The target is a type II toxin-antitoxin system RelE/ParE family toxin.

Target sequence: MKRPLPLLITETAQNDLADIWAFIAEDNHDAASRLIHEIGERFDPLCQNPEMGPKRDGLSPGLRVCIHRNYAIYYRIIPSGLVILRVLHGARDNTAQFDPK

Starting antibody Fv, numbered sequentially along each chain: VH: DVQLQESGPSLVKPSQTLSLTCSVTGDSVTSQSWSWIRKFPGNRLEYMGYVTYSGSTYYNPSLKSRISITRDTSKNQYYLDLNSVTTEDTATYYCANGDFDYWGQGTLVTVSA VL: DIVLTQSPATLSVTPGNSVSLSCRASQSVSKFLHWYQQKSHESPRLLIKYASTRASGIPSRFSGSGSGTDFTLSINSVETEDFGMYFCQQLLYLPVTFGGGTKLEIK

Predicted structure:
């Protein structure tokens, strides 16, 4: 029986989710909460199949991405599990958001 | 409790392949990720790579594709192969689990002519 | 690669006193930093995981703090068994990297 990798989330990714919620909630609190829930539900399939997201090594070594709606979930496989690094709106996924620091 | 033990040669000649075994007891080699780490003279630690639950691997680019990590689920072991060694590969080699709370005792490998 | 700079390189202390060991990362590693103790001829022993969580079986005199780039390992009332090398490890970026170590020795 294959076990999912443990899920780990950076502080930056947690802040990303909070920022997404706040942006949507200006118009509709329920829609904001539903979107965050949907994004969070995508983490379980990633932990079960960590290599499903395409590699984005050009942005950062070992980086992978999974798209949900207009949001990119950036993650990496590390020895201890699967770490969610960022959750960014697609219009922002080509910025220097992954520069070290 | 999980126990890990490294085994293999203590002396390897330059240009040969260094091959080590980590024997795992108390858990299945398929139940988590497993790592190789080495400590050079002078107390410098270097992470070498890991193999995941599913058999996927990661290798430190500093090893210039000389490294291979494999496992044998029937023997509950995983392995390190390091090709084309030089004296700079002289180190104590450790195996460890994915959470780094279990380490083997370490095995000193000397690379010398 | 992420560079972890530990300071001081050597720390001399009289048993019973308290000490703090520093680890600074070249860029943020969030809370993804572990601390290890290693005595001569022994394997590394995980002390603190994820910056501040004590590993199983580790005495309460060990504690960790910090996030981002600056991390501290604190040892309250150092005991004679605590002398040895201490390493930090970041595991957010690949490759995983270790600090150069701090030697804790008897004064």
């Amino acid at each position: 029986m294959k076990r999912p990798l443990p899920l780990l989330i950076t502080e930056t990714a947690q802040n990303d989710l909070a920022d997404i919620w706040a942006f949507i909630a200006e118009d509709n609190h329920d829609a904001a909460s539903r979107l965050i829930h949907e994004i969070g539900e995508r983490f379980d399939p990633l932990c079960q199949n960590p290599e499903m997201g395409p590699k984005r090594d050009g942005l950062s070594p070992g980086l992978r991405v999974c798209i949900h709606r207009n949001y990119a979930i950036y993650y990496r496989i590390i020895p201890s599990g699967l770490v969610i690094l960022r959750v960014l709106h697609g219009a922002r996924d080509n910025t220097a958001q992954f520069d070290p620091k | 409790d999980v126990q890990l033990q490294e085994s293999g040669p203590s002396l390897v000649k330059p240009s040969q392949t260094l091959s080590l075994t980590c024997s795992v007891t108390g858990d299945s080699v398929t139940s988590q990720s497993w790592s190789w780490i080495r400590k050079f003279p002078g107390n410098r630690l270097e992470y070498m790579g890991y193999v995941t639950y599913s058999g996927s691997t990661y290798y430190n680019p500093s090893l210039k594709s000389r490294i291979s990590i494999t496992r044998d689920t029937s023997k509950n072991q995983y392995y390190l192969d390091l090709n084309s060694v030089t004296t700079e590969d002289t180190a104590t080699y450790y195996c460890a689990n994915g959470d780094f709370d279990y380490w083997g005792q370490g095995t000193l490998v000397t690379v010398s002519a | 690669d992420i560079v972890l700079t530990q300071s001081p390189a050597t720390l001399s202390v009289t048993p019973g006193n308290s000490v703090s060991l520093s680890c600074r990362a070249s860029q943020s590693v969030s809370k993804f930093l572990h601390w290890y103790q290693q005595k001569s001829h022994e394997s590394p022993r995980l002390l603190i995981k994820y910056a501040s969580t004590r590993a199983s079986g580790i005495p309460s005199r060990f504690s960790g703090s910090g996030s981002g780039t600056d991390f501290t390992l604190s040892i309250n009332s150092v005991e004679t068994e605590d002398f040895g090398m201490y390493f930090c490890q970041q595991l957010l970026y690949l490759p995983v990297t270790f600090g150069g170590g701090t030697k804790l020795e008897i004064k």

All structures and binding outcomes below were computed, and none has been tested by experiment.

## Variant 1: light S30H

With light S30H, predicted binding weakened relative to the starting design, which remained the baseline. Light Ser30 had rested against target Thr10 and hydrogen-bonded to the backbone of target Glu11. Histidine kept only the Thr10 contact, and light Ser67 and Leu92 lost contacts with the same patch. The ring was probably a poor fit there.

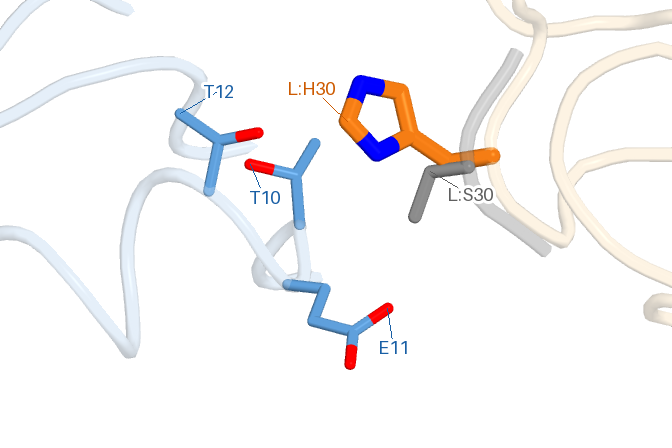
Light S30H, with the old side chain gray, the new one orange, and target Thr10, Glu11 and Thr12 blue. Throughout, dashed lines are the polar contacts of just the one model drawn; the discussion ignores those that don't recur across predictions.

## Variant 2: heavy G98K

The effect of heavy G98K on predicted binding was strongly negative. This CDR-H3 position kept its backbone hydrogen bond to target Ser80, so the contacts did not explain the loss. The loop may need glycine's small size or conformational freedom.

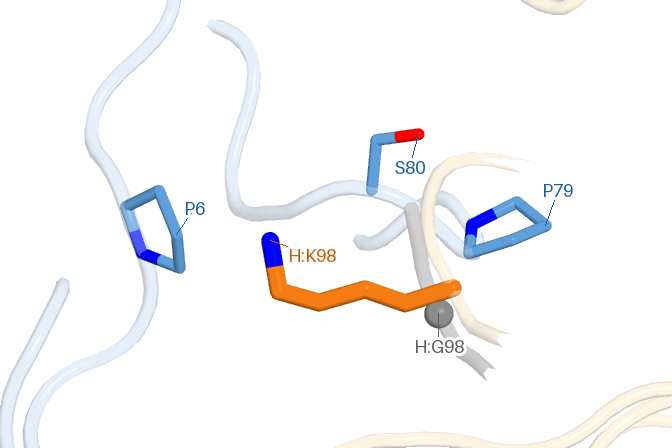
Heavy G98K beside target Pro6, Pro79 and Ser80.

## Variant 3: heavy Y53Q/D99E

Consider heavy Y53Q/D99E, which improved predicted binding and became the baseline. In CDR-H2, Tyr53 had lain against target Arg3, Pro4 and Leu5. Glutamine kept the Leu5 contact and hydrogen-bonded to the Pro4 backbone. Heavy residue 99 stayed peripheral, while light Ser30 lost its contact with target Thr10. An amide may suit the exposed backbone of this target loop, but neither mutation was tested alone.

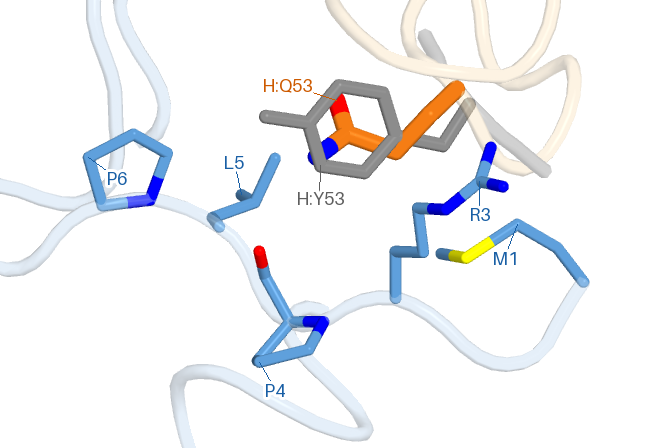
Heavy Y53Q beside target Arg3, Pro4 and Leu5.

## Variant 4: light L92I

With light L92I, predicted binding was essentially unchanged, and the baseline stood. Both isomers touched target Val83 and Leu85, although isoleucine exchanged target Thr10 for Pro100. The hydrogen bond to target Arg76 came from the CDR-L3 backbone and survived, which may explain the tolerance.

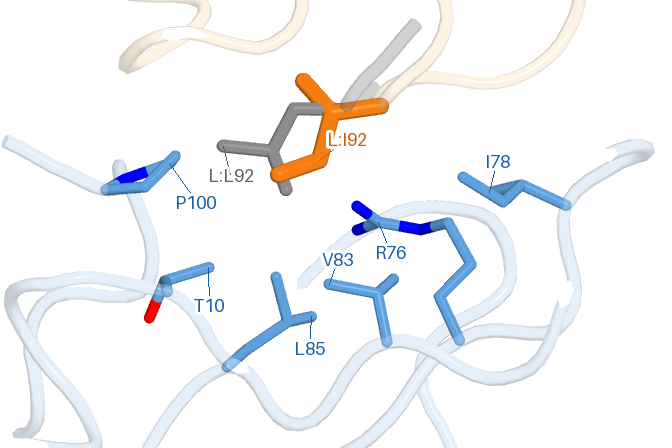
Light L92I among target Thr10, Arg76, Val83, Leu85 and Pro100.

## Variant 5: heavy Q53L

The predicted effect of heavy Q53L was neutral, so glutamine stayed. Leucine gave up the hydrogen bond to the target Pro4 backbone but lay against target Arg3 as well as Leu5. Added packing may have offset the lost bond.

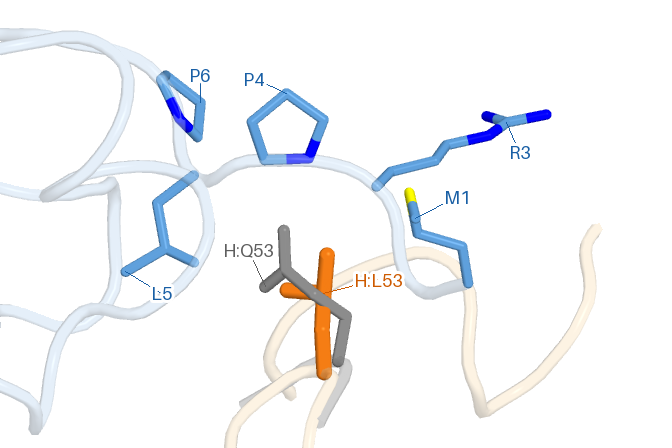
Heavy Q53L beside target Arg3, Pro4 and Leu5.

## Variant 6: light Y93W

Next came light Y93W, which left predicted binding about the same and was not kept. Tyrosine had touched target Pro100, and the larger indole also reached target Arg76, without evident benefit.

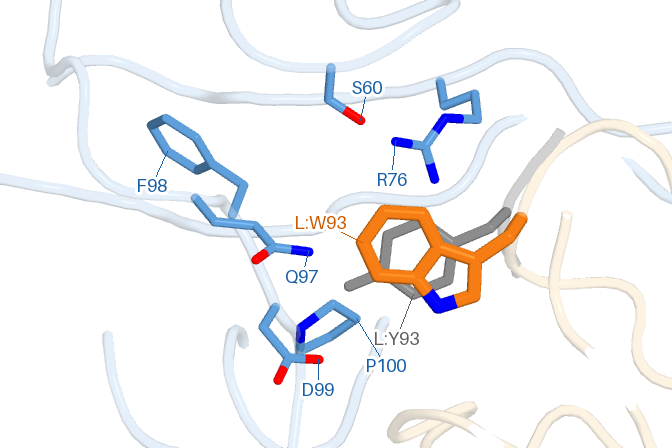
Light Y93W near target Arg76 and Pro100.

## Variant 7: heavy S33I

With heavy S33I, predicted binding improved, and the mutation joined the baseline. In CDR-H1, serine had only grazed target Leu5 and Pro79, whereas isoleucine settled against both nonpolar side chains.

Elsewhere, heavy Asp27 gained a salt bridge to target Arg3, heavy Ser54 a hydrogen bond to target Glu51, and light Tyr50 a contact with target Leu8. Heavy Gly98 lost a hydrogen bond to target Ser80. In this background, the gain could have come from hydrophobic packing, the wider adjustments, or both.

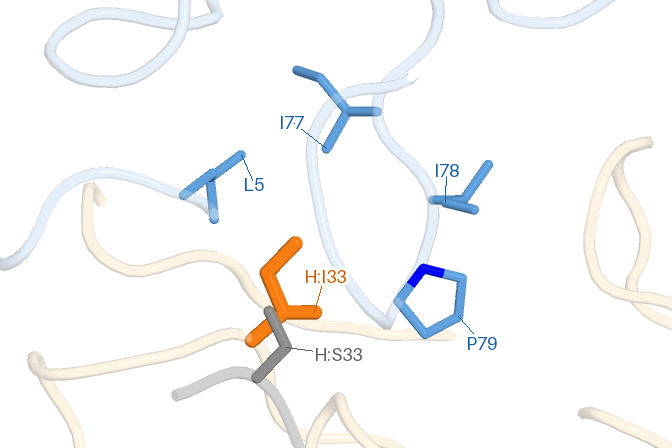
Heavy S33I beside target Leu5 and Pro79.

## Variant 8: light Y93Q

The effect of light Y93Q on modelled binding was neutral, and tyrosine was retained. By now light Tyr93 only brushed target Arg76, and glutamine was similarly marginal near target Arg76 and Asp99. A new contact between light Ser28 and target Lys101 brought no apparent advantage.

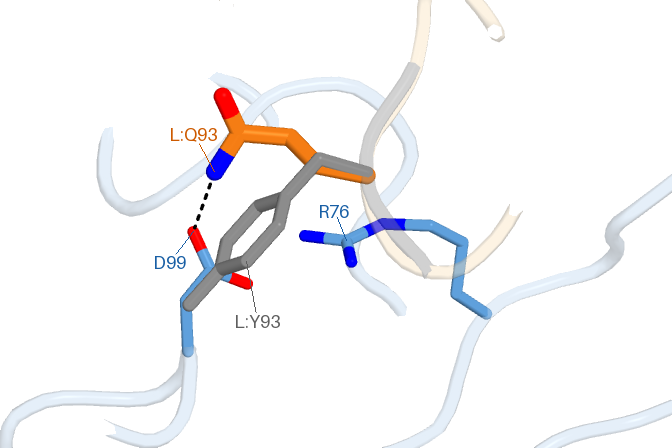
Light Y93Q near target Arg76 and Asp99.

## Variant 9: light L94F

Consider light L94F, which made predicted binding far worse. Phenylalanine kept leucine's contact with target Arg76 and reached target Gly62, but heavy Tyr50 lost its packing against target Ile78. The rigid ring may have been too bulky, disturbing the neighbouring heavy-chain interface.

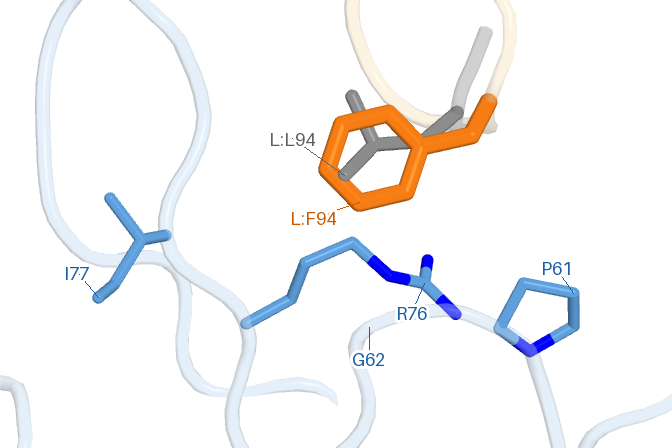
Light L94F beside target Pro61, Gly62, Arg76 and Ile77.

## Variant 10: heavy S31L/F100R

With heavy S31L/F100R, predicted binding fell below the baseline. Heavy Leu31 made fuller contact with target Arg3 than serine had, but heavy Arg100 scarcely reached target Pro79, where the phenyl ring had rested. Hydrogen bonds from heavy Gly98 and light Tyr50 to target Ser80 also disappeared. Replacing an aromatic contact with a charge was a plausible cause, although the two mutations were not separated.

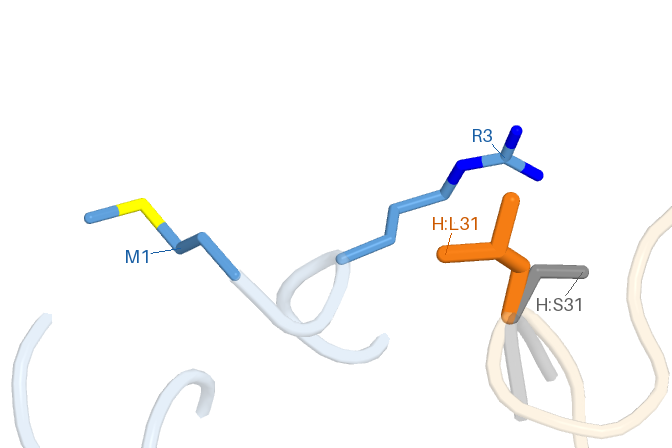
Heavy S31L beside target Met1 and Arg3.

## Variant 11: light S30E

The effect of light S30E on predicted binding was positive, and it was carried forward. Serine had offered a hydrogen bond to the target Glu11 backbone. Glutamate preserved it, packed against target Thr10 and Glu11, and bonded to both the backbone and side chain of target Thr12.

Carboxylates suit the free backbone NH groups at the start of a helix, which may explain why glutamate helped where histidine had not. This apparently outweighed the nearby negative charge of target Glu11 and the loss of contacts from light Tyr50 and Leu92 to target Leu8 and Val83, respectively.

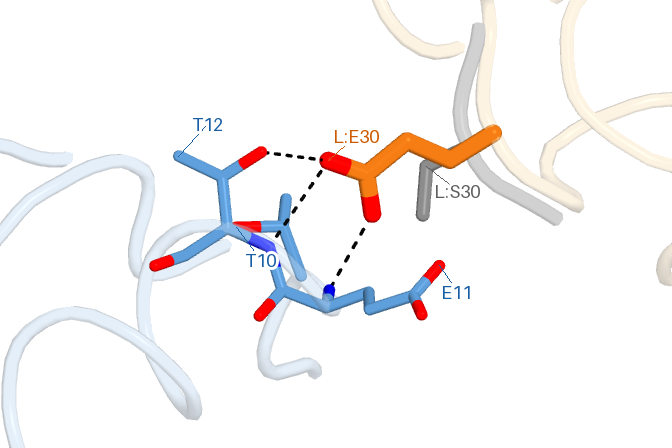
Light S30E beside target Thr10, Glu11 and Thr12.

## Variant 12: heavy I33S

Take the reversion heavy I33S, which left predicted binding about level, so isoleucine stayed. Packing against target Leu5 and Pro79 faded, and the heavy Asp27 salt bridge and Ser54 hydrogen bond were lost. However, heavy Gln53 and Gly98 regained hydrogen bonds to target Pro4 and Ser80. These may have compensated, and isoleucine's earlier advantage seemed to depend on its background.

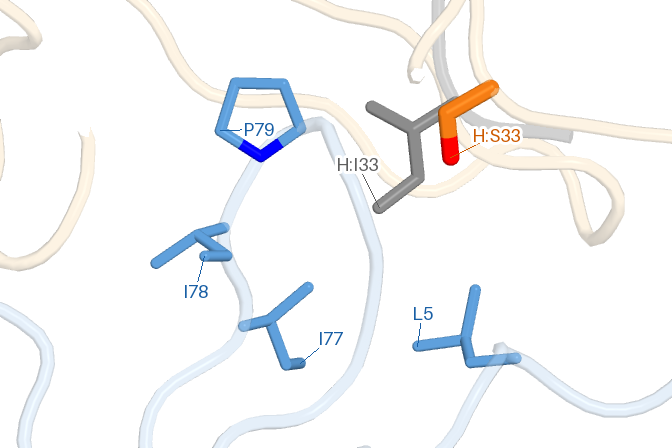
Heavy I33S beside target Leu5 and Pro79.

## Variant 13: light L91N

With light L91N, computed binding stayed near the baseline, and leucine was retained. Asparagine preserved the contact with target Ile78 and added a hydrogen bond to target Ser80. That bond may only have repaid the cost of removing water from the amide.

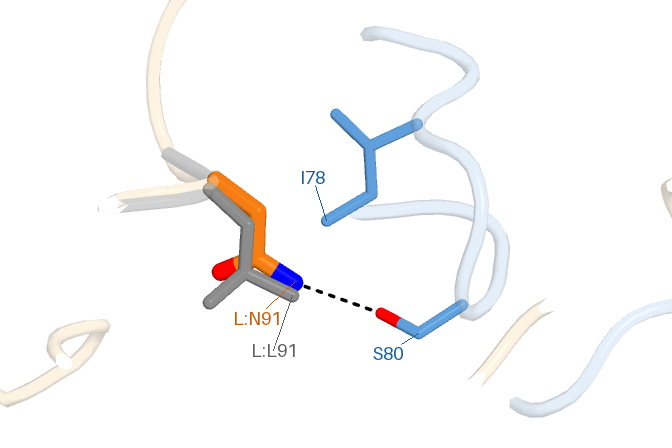
Light L91N beside target Ile78 and Ser80.

## Variant 14: light Y93T

The predicted effect of light Y93T was neutral, and it was set aside. Threonine, like tyrosine, hardly met target Arg76, suggesting that the ring contributed little.

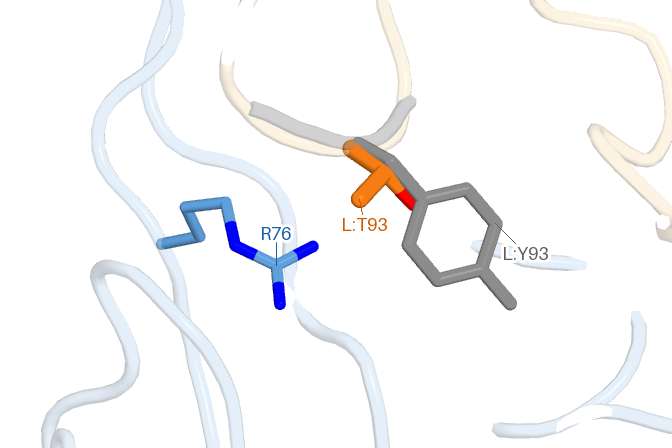
Light Y93T near target Arg76.

## Variant 15: light Q27R/Y93F

Consider light Q27R/Y93F, which made little difference to predicted binding and was not adopted. Light Arg27 lay against target Pro100 as glutamine had, with no salt bridge for its new charge. Light Phe93 kept only a glancing contact with target Arg76.

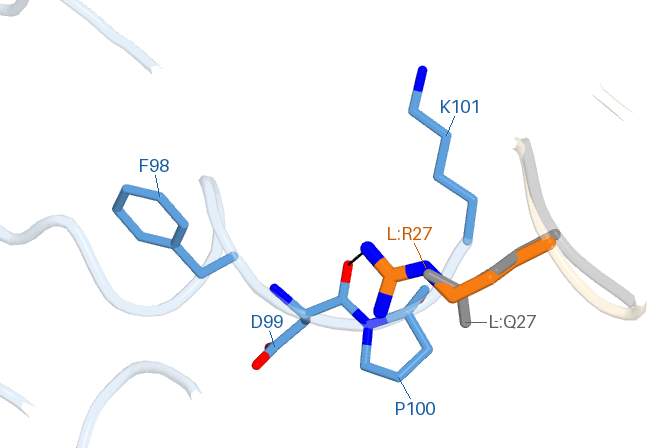
Light Q27R near target Asp99, Pro100 and Lys101.

## Variant 16: heavy T52S

With heavy T52S, predicted binding was about the same, and the baseline held. Threonine had skimmed target Glu51 and Ile77, and serine skimmed only Glu51. Heavy Tyr50 again lost its contact with target Ile78, so that loss alone probably did not explain the penalty for light L94F.

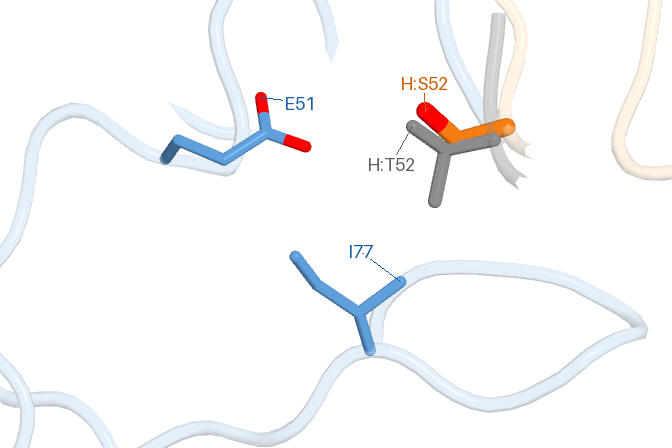
Heavy T52S near target Glu51 and Ile77.

## Variant 17: light Y93E

The effect of light Y93E on predicted binding was neutral, and it was not kept. Although opposite in charge to target Arg76, glutamate remained as peripheral as tyrosine and formed no salt bridge.

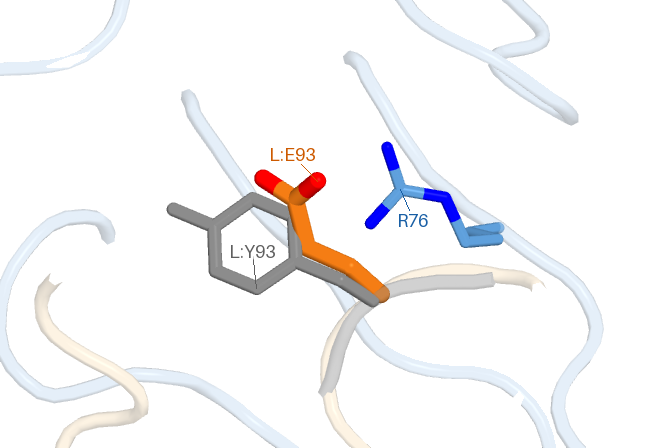
Light Y93E near target Arg76.

## The resulting design

The best design combined heavy S33I/Y53Q/D99E with light S30E. Its interface was modelled with confidence, and its predicted binding was far better than that of the starting antibody.

Final sequence: VH: DVQLQESGPSLVKPSQTLSLTCSVTGDSVTSQIWSWIRKFPGNRLEYMGYVTQSGSTYYNPSLKSRISITRDTSKNQYYLDLNSVTTEDTATYYCANGEFDYWGQGTLVTVSA VL: DIVLTQSPATLSVTPGNSVSLSCRASQSVEKFLHWYQQKSHESPRLLIKYASTRASGIPSRFSGSGSGTDFTLSINSVETEDFGMYFCQQLLYLPVTFGGGTKLEIK

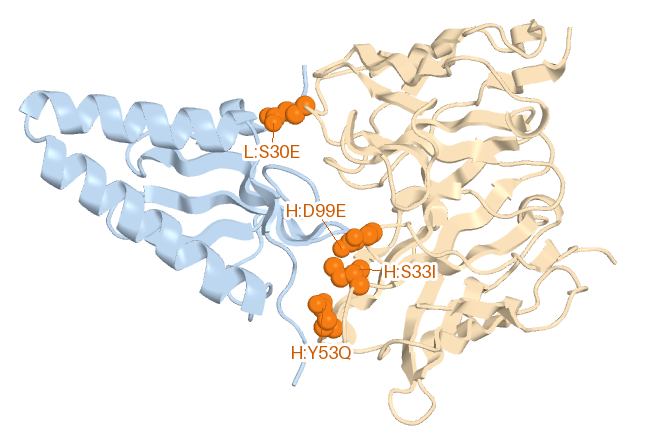
The final complex, with the target pale blue, the binder pale orange, and side chains that differ from the start as orange spheres.

The predictions favored a largely hydrophobic surface around target Ile78 and Pro79. Heavy Tyr47, Tyr50 and Phe100 and light Phe32 supplied aromatic rings, supported by heavy Ile33 and light Leu91 and Val96. Smaller or more polar residues were tolerated at heavy 33 and light 91 in the final background. On either side, the backbones of light Leu92 and heavy Gly98 bonded to target Arg76 and Ser80.

Around this core, the models favored glutamate at light 30, facing the target helix at Glu11 and Thr12. Glutamine or leucine served at heavy 53 beside target Leu5. Heavy Asp27 paired with target Arg3, and heavy Ser54 and Ser56 with target Glu51. Light 93 accepted every side chain tried, without gain.

The predictions argued most strongly for keeping glycine over lysine at heavy 98 and leucine over phenylalanine at light 94. They also disfavored histidine at light 30 and the heavy S31L/F100R pair.